# Designing a nanobody against fibroblast growth factor receptor-like 1

The target is an Ig-like C2-type domain of human fibroblast growth factor receptor-like 1: PKMADKVVPRQVARLGRTVRLQCPVEGDPPPLTMWTKDGRTIHSGWSRFRVLPQGLKVKQVEREDAGVYVCKATNGFGSLSVNYTLV

The starting nanobody, numbered sequentially along its chain: QVQLVESGGGSVQAGGSLRLSCAASGVTGELKRMGWFRQAPGKQREFVAAIEMGSGKTYYADSVKGRFTITRDNAKNTMYLQMDSLKPEDTAVYYCNAIIAIPNEGPFPYWGQGTQVTVSS

The predicted pose of the binder on its target:
Amino acid sequence: PKMADKVVPRQVARLGRTVRLQCPVEGDPPPLTMWTKDGRTIHSGWSRFRVLPQGLKVKQVEREDAGVYVCKATNGFGSLSVNYTLV
Amino acid sequence: QVQLVESGGGSVQAGGSLRLSCAASGVTGELKRMGWFRQAPGKQREFVAAIEMGSGKTYYADSVKGRFTITRDNAKNTMYLQMDSLKPEDTAVYYCNAIIAIPNEGPFPYWGQGTQVTVSS
């Protein structure tokens, strides 16, 4: 897989607002992605977090949402990781 | 550990059919996708077909659309590739690929050892 757009690794979010972290990976076959926050997998049970095909949406940002977010992607041929620091 | 075992390869004449199988064992995470890649002598490995194990969504390379069909059996962690209307250019080693999501680690690709498919004109 490869990155379709340039990413900005340091992201600043305002309390109570929504932030989107991009993972604009492309490939054939289309890549699968997984997000982690501080080493823990973000899944459907995480309130206010929504994993999208090319990104992660963090709704109603709280102080505890700060940390290191990683998107890991593979399509079988190869793998990519994209790291963000949310402050 | 994760093992992928291919079967069903062989030799056929052009216009013939073959069915490949790949069974996954030792899966400790979530098996997300299985697929087939192939490599002919002197060429780069190329994508053939894939299936999402949960949804059943399929993907095909343009060169095989309409001729190859990928299916899955989730109870057996197995996928199948039905190859119809085979052509000499389909001759290659076919590799099973699986993507397994390991919690907190990531999605990882795994590969089988490959099975030879030979199509004679």

All structures and binding effects described here come from computation, not measurement.

## Trial 1: R33H/I99Y

Carrying R33H/I99Y, the binder is predicted to interact far more weakly than the starting design. Its R33, in CDR1, hydrogen-bonds to the target's P30 backbone, its I99, in CDR3, packs against target T74 and N75, and both touch target L32. Histidine may lack the reach and tyrosine may be too bulky, but the variant has no reliable pose to show this.

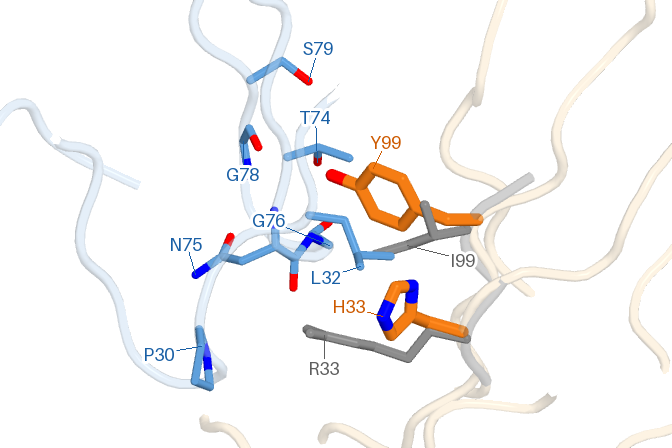
R33H/I99Y overlaid on the earlier pose near target P30, L32, T74 and N75, with old side chains gray, new ones orange and target residues blue. Here and below, any dashes link polar atoms that lie close in one sampled model; the text goes by what most predictions agree on, which may be fewer bonds.

## Trial 2: R33I/N104H/P107H

With R33I/N104H/P107H present, predicted binding is greatly diminished, and the placement is uncertain. In CDR3, N104 hydrogen-bonds with target T41 through both side chain and backbone, while P107 rests on target M34, K72 and T74. Histidines may fit neither spot, and isoleucine cannot supply the side-chain hydrogen bond of R33.

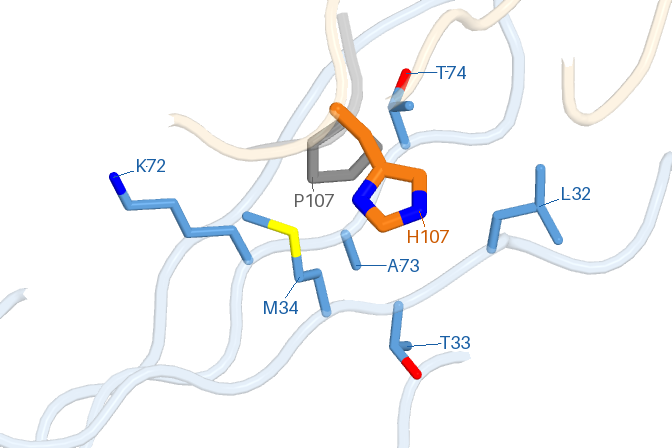
P107H overlaid on the earlier pose beside target M34, K72 and T74.

## Trial 3: P103A/N104I/P107Q

With P103A/N104I/P107Q installed, the nanobody is expected to be a far poorer binder, with no dependable pose. Its P103 only grazes target T41, but both prolines may stiffen CDR3. Isoleucine also lacks the amide that N104 offers to T41.

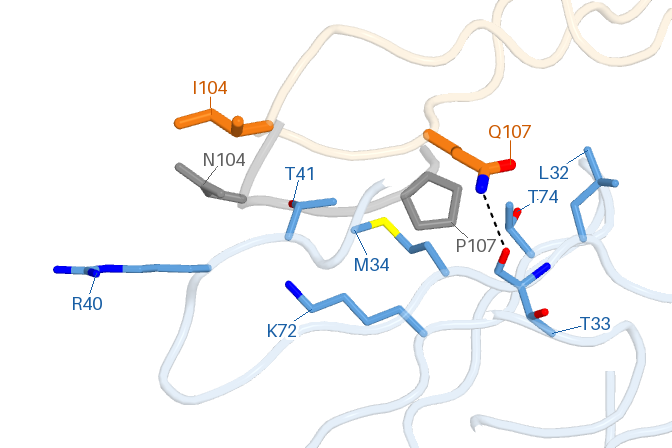
N104I and P107Q near target M34, R40, T41, K72 and T74.

## Trial 4: G106L/P109A

For the binder carrying G106L/P109A, the modelled association is strongly disfavored and its geometry unresolved. In CDR3, G106 brushes target M34 and K72, and P109 lies against target G76. Glycine and proline have unusual backbone preferences, so replacing them could reshape the loop.

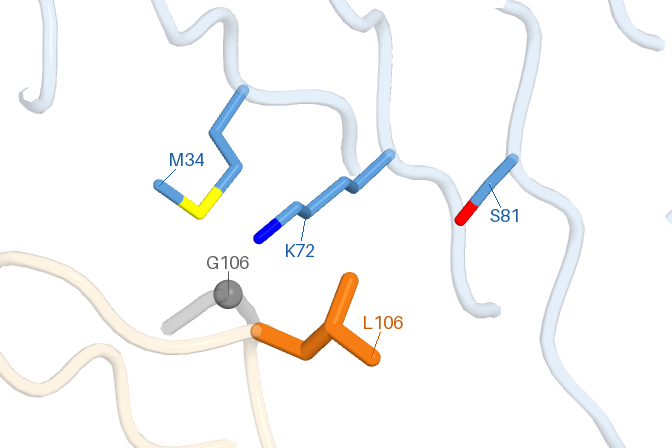
G106L near target M34, K72 and S81.

## Trial 5: R33H/Y59F/P109T

Due to R33H/Y59F/P109T, the predicted interaction is severely undermined, leaving no trustworthy pose. The binder's Y59, in CDR2, packs against target P30, and phenylalanine retains its ring. The more drastic changes at 33 and 109 are therefore likelier causes, though neither is isolated.

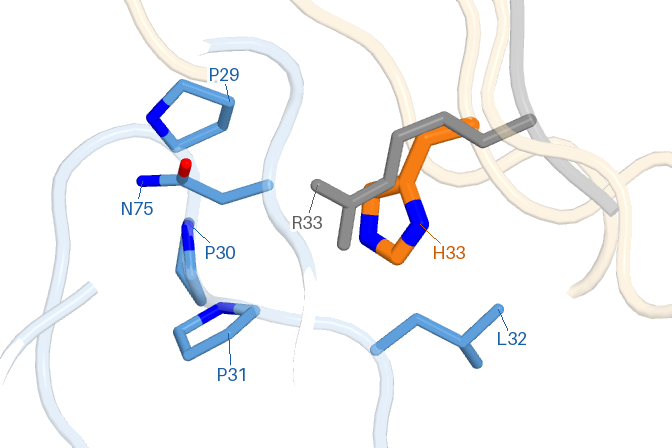
R33H near target P29, P30 and L32.

## Trial 6: K32L/E105M/P109D

In terms of binding the target, K32L/E105M/P109D is predicted to make the binder superior to the starting design. Where P109 simply rested on target G76, D109 hydrogen-bonds to that residue's backbone and to target T74, against which it also packs. A short carboxylate plausibly suits the hydroxyl and backbone NH available here.

In CDR1, the binder's new L32 packs against the target's own L32, which lysine hardly reached. In CDR3, M105 keeps the backbone hydrogen bond that E105 made to target K72. Elsewhere, binder R33 gains contact with target P29, and framework F47 loses target D28. The edits share the credit, and all three are carried forward.

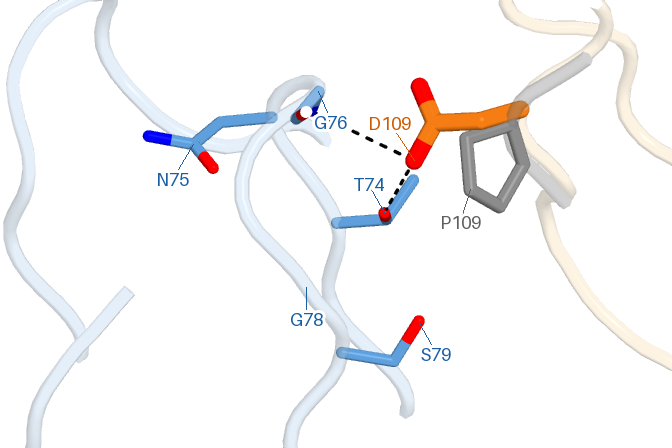
P109D beside target T74, N75 and G76.

## Trial 7: R33A/Y59I/I99T

Carrying R33A/Y59I/I99T, the binder has a far weaker computed interaction than the best design so far, and no settled pose. All three side chains shrink, which probably removes packing around target P29, P30 and L32. Alanine also cannot replace the hydrogen bond from R33.

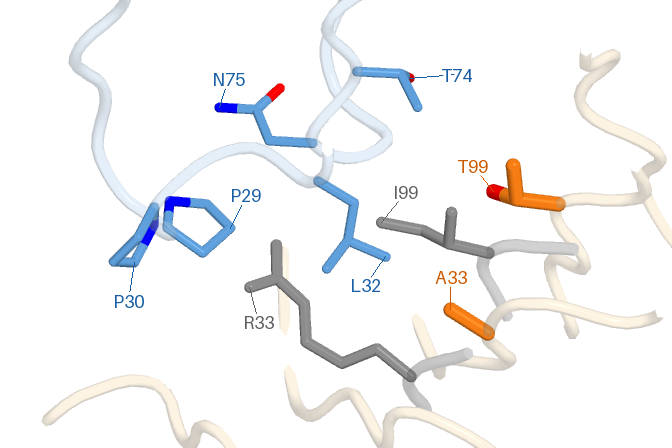
R33A and I99T near target P29, P30, L32 and T74.

## Trial 8: L32P/I99N/P107Y

In the presence of L32P/I99N/P107Y, modelled binding appears sharply diminished, and the binder cannot be placed with confidence. All three original residues pack against the target's strands. Proline could distort CDR1, asparagine offers less nonpolar surface to target L32, and tyrosine may crowd target K72 and T74.

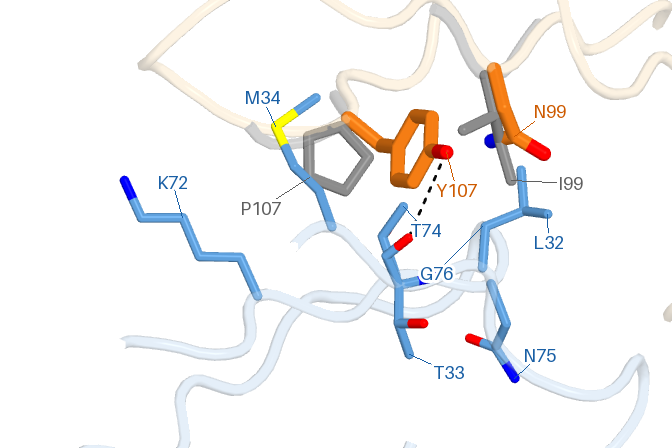
P107Y and I99N near target L32, M34, K72 and T74.

## Trial 9: R33W/I99Q

With R33W/I99Q installed, the nanobody is predicted to be a much inferior binder, lacking a credible pose. A rigid indole may be unable to follow arginine's path past target P29 and L32 to the P30 backbone. Glutamine, meanwhile, makes the packing residue at 99 polar.

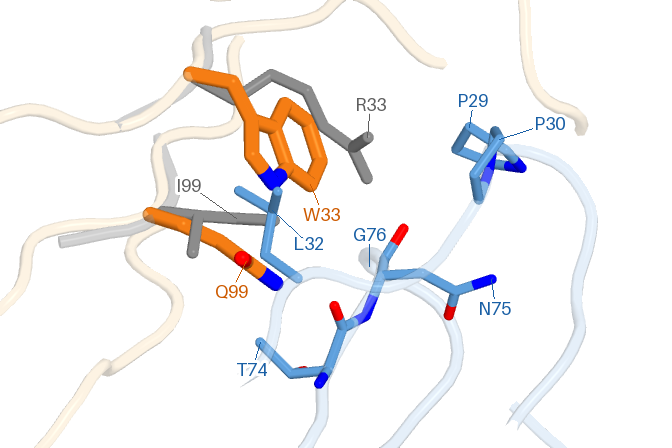
R33W/I99Q overlaid on the earlier pose near target P29, P30, L32 and T74.

## Trial 10: I99Q/M105F

For the binder carrying I99Q/M105F, the predicted association is disfavored relative to the best design so far. Q99 retains isoleucine's contacts with target L32, T74 and N75 and adds a hydrogen bond to the T74 backbone. F105 preserves the backbone bond to target K72.

These contacts do not explain the decline, though the new bond may not repay the cost of stripping water from an amide. Since Q99 can occupy a defined pose, suspicion for trial 9 shifts toward R33W.

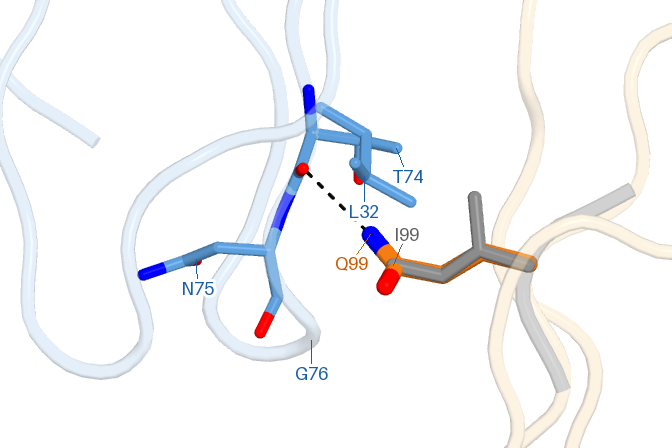
I99Q beside target L32, T74 and N75.

## Trial 11: L32I/I102R/N104S

Due to L32I/I102R/N104S, the computed interaction is badly undermined, and its arrangement is unclear. Binder N104 lies against target G39 and R40 while bonding to T41, and serine may be too short to do both. Arginine at 102 adds charge where isoleucine skimmed target M34, and branching near the backbone at 32 could alter packing on target L32.

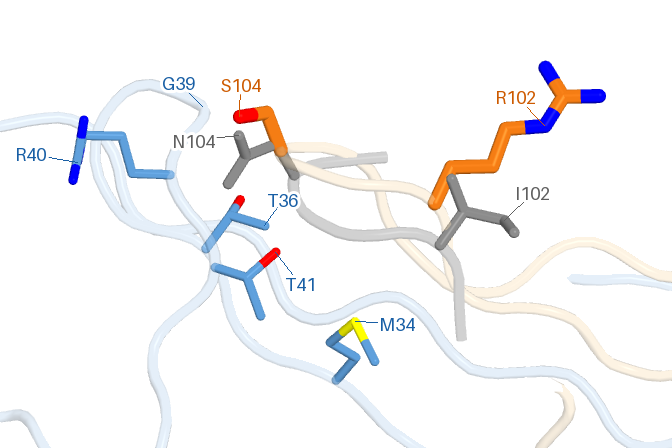
N104S and I102R near target M34, R40 and T41.

## Trial 12: Y59L/I99F/G106P

As a partner for the target, the Y59L/I99F/G106P variant is predicted to be far inferior to the best design so far, with no convincing pose. Leucine removes the ring against target P30, and proline restricts a flexible point in CDR3. Phenylalanine keeps position 99 hydrophobic but may not fit among target L32, T74 and N75.

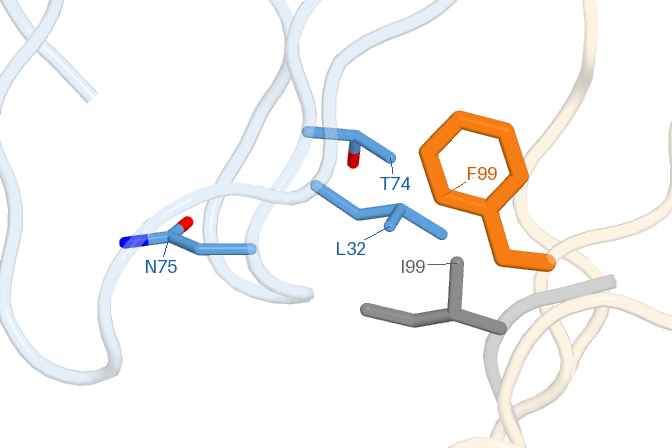
I99F near target L32, T74 and N75.

## Trial 13: I99F/M105F/D109N

Carrying I99F/M105F/D109N, the binder is expected to interact much more weakly, and its position is undetermined. F105 was compatible with a pose in trial 10, which points toward the other edits. The ring at 99 may crowd the target, while neutral asparagine may not reproduce aspartate's bonds to target T74 and G76.

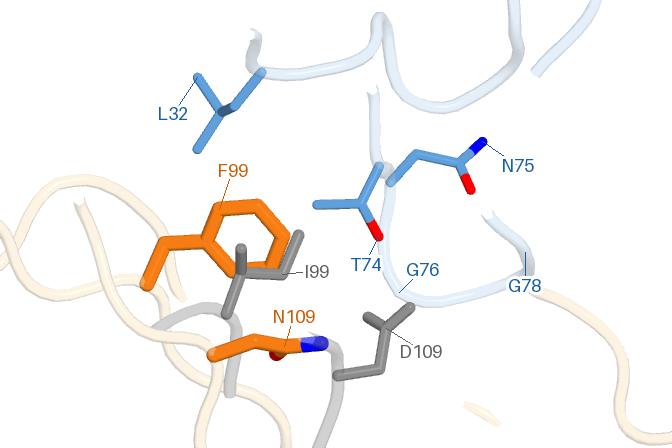
I99F and D109N near target L32, T74 and G76.

## Trial 14: Y59P/I99V/P103G

With Y59P/I99V/P103G present, predicted binding falls steeply, and no clear pose emerges. Valine trims just one carbon from the side chain touching target L32, T74 and N75. The other edits could disturb the backbone in CDR2 and CDR3, so this trial says little about valine itself.

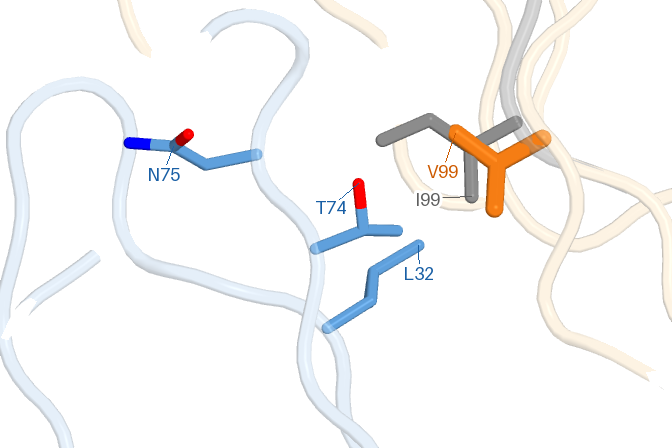
I99V near target L32, T74 and N75.

## Trial 15: G106A/D109L

With G106A/D109L installed, the model predicts a far inferior binder that it cannot reliably position. Leucine resembles aspartate in size, but its side chain cannot hydrogen-bond to target T74 or G76. Alanine at 106 could also strain the loop near target M34 and K72.

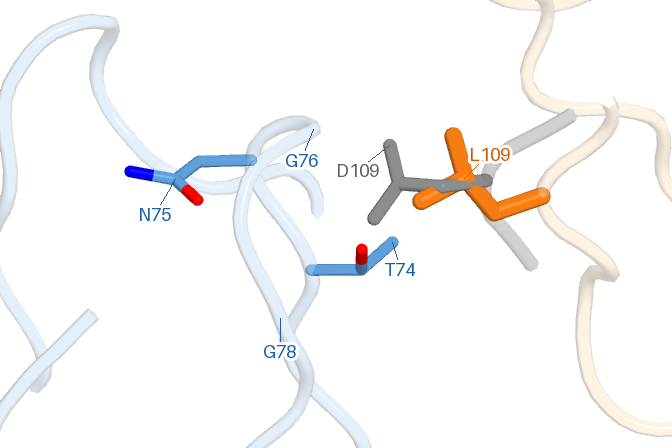
D109L near target T74, N75 and G76.

## Trial 16: Y59L/N97D

For the binder carrying Y59L/N97D, the modelled association is about on par with the best design so far. L59 only skims target P29 and P30, whereas tyrosine packed against P30, and binder R33 loses its contact with P29. D97, like asparagine, just brushes target G76. The ring at 59 seems dispensable, unless N97D compensates for it. Neither edit is kept.

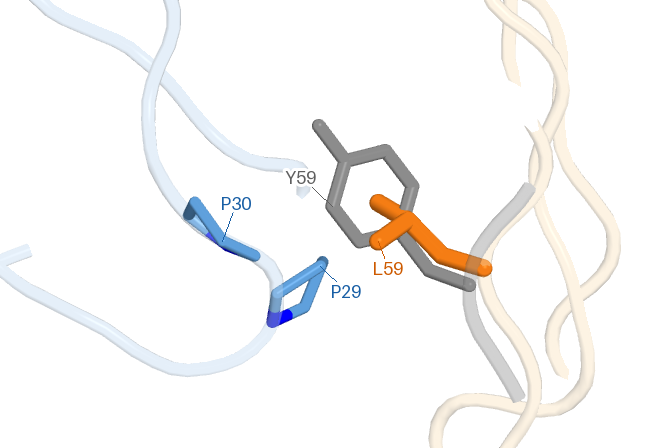
Y59L beside target P29 and P30.

## Trial 17: L32P/I99K/G106A

Due to L32P/I99K/G106A, the predicted interaction is heavily undermined, with no well-supported pose. Lysine brings a charge to a site that packs against target L32, where burying it could be costly. L32P and G106A each restrict a binder loop and may contribute too.

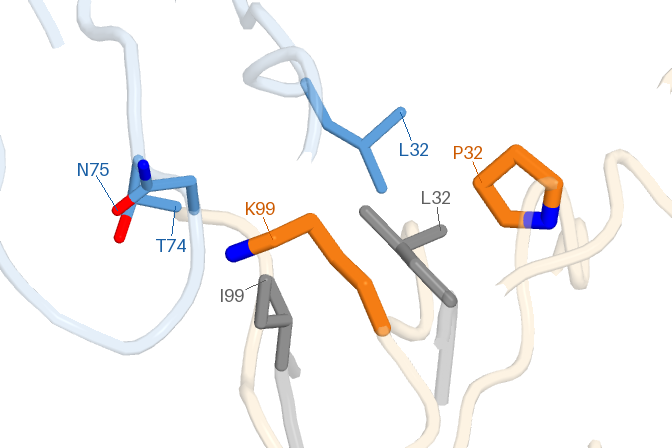
I99K and L32P near target L32, T74 and N75.

## Trial 18: L32W/M105Q

In terms of binding, L32W/M105Q is predicted to make the binder superior to the best design so far. Leucine at binder position 32 packed only against target L32, whereas tryptophan extends along the strand to T33 and M34. Q105 keeps the backbone hydrogen bond to target K72. The indole's wider coverage is the likelier source of the gain, although the edits are not tested separately. Both are carried forward.

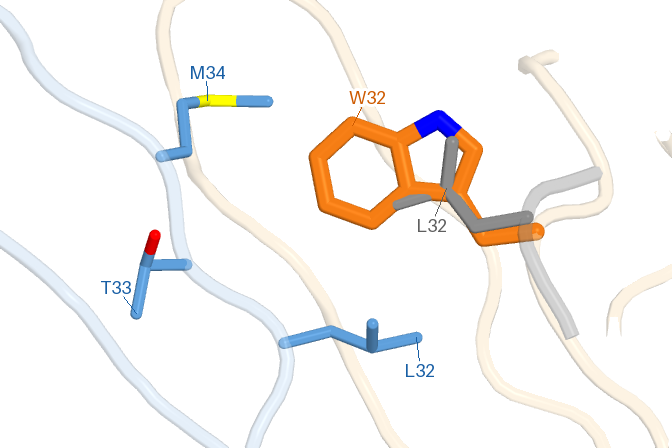
L32W against target L32, T33 and M34.

## Trial 19: I102Y/D109L

Carrying I102Y/D109L, the binder has a far weaker predicted interaction than the best design so far. Y102, like isoleucine, makes only glancing contact with target M34. L109 packs against target G76 but gives up aspartate's hydrogen bonds and its packing on T74.

Binder R33 also loses target P29. Binder F47 gains target D28, Y59 gains target P29 and N97 bonds to the target's G76 backbone, yet these additions evidently do not compensate. The losses at 109 offer the simplest explanation, though I102Y may contribute.

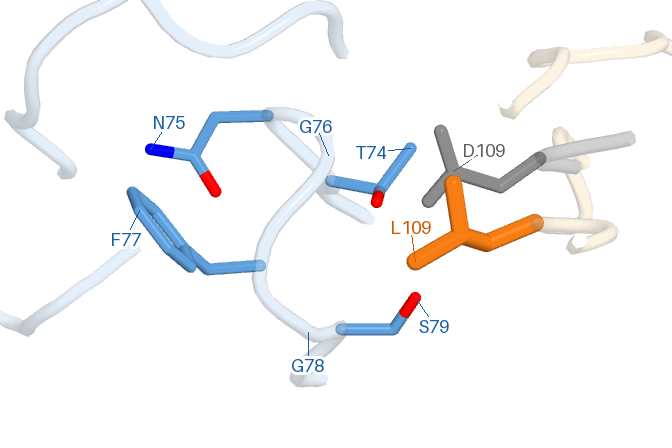
D109L beside target T74, G76 and F77.

## What this target wants from a binder

The best design overall comes from trial 18. It differs from the start by K32W/E105Q/P109D and is predicted to bind far better, with a confidently modelled interface.

Its sequence is: QVQLVESGGGSVQAGGSLRLSCAASGVTGELWRMGWFRQAPGKQREFVAAIEMGSGKTYYADSVKGRFTITRDNAKNTMYLQMDSLKPEDTAVYYCNAIIAIPNQGPFDYWGQGTQVTVSS

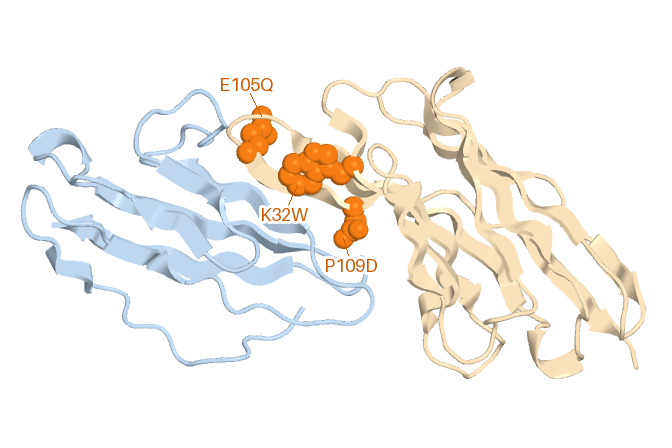
The final complex, with the target pale blue, the binder pale orange and the side chains that differ from the start as orange spheres.

In CDR1, the predictions favor a large hydrophobic side chain at 32, with tryptophan covering target L32, T33 and M34. Beside it, they favor arginine at 33, reaching the target's P30 backbone.

In CDR3, they favor aspartate at 109 to hydrogen-bond with target T74 and G76, and asparagine at 104 to engage target T41. Compact nonpolar residues complete the packing, with I99 against target L32, T74 and N75, and P107 against target K72 and T74. Position 105 bonds to target K72 through its backbone and maintains that bond with glutamate, methionine, phenylalanine or glutamine.

Framework residues F37, F47 and W111, never edited, together cover target P29, G76 and F77. The binder's Y59 rests on target P30 but appears less essential.

The predictions discourage replacing R33, I99, N104, G106 or P107, putting proline at 32, and exchanging D109 for leucine. Every such variant is computed to bind worse, but each carries several edits, so these cautions apply most firmly to the combinations tried.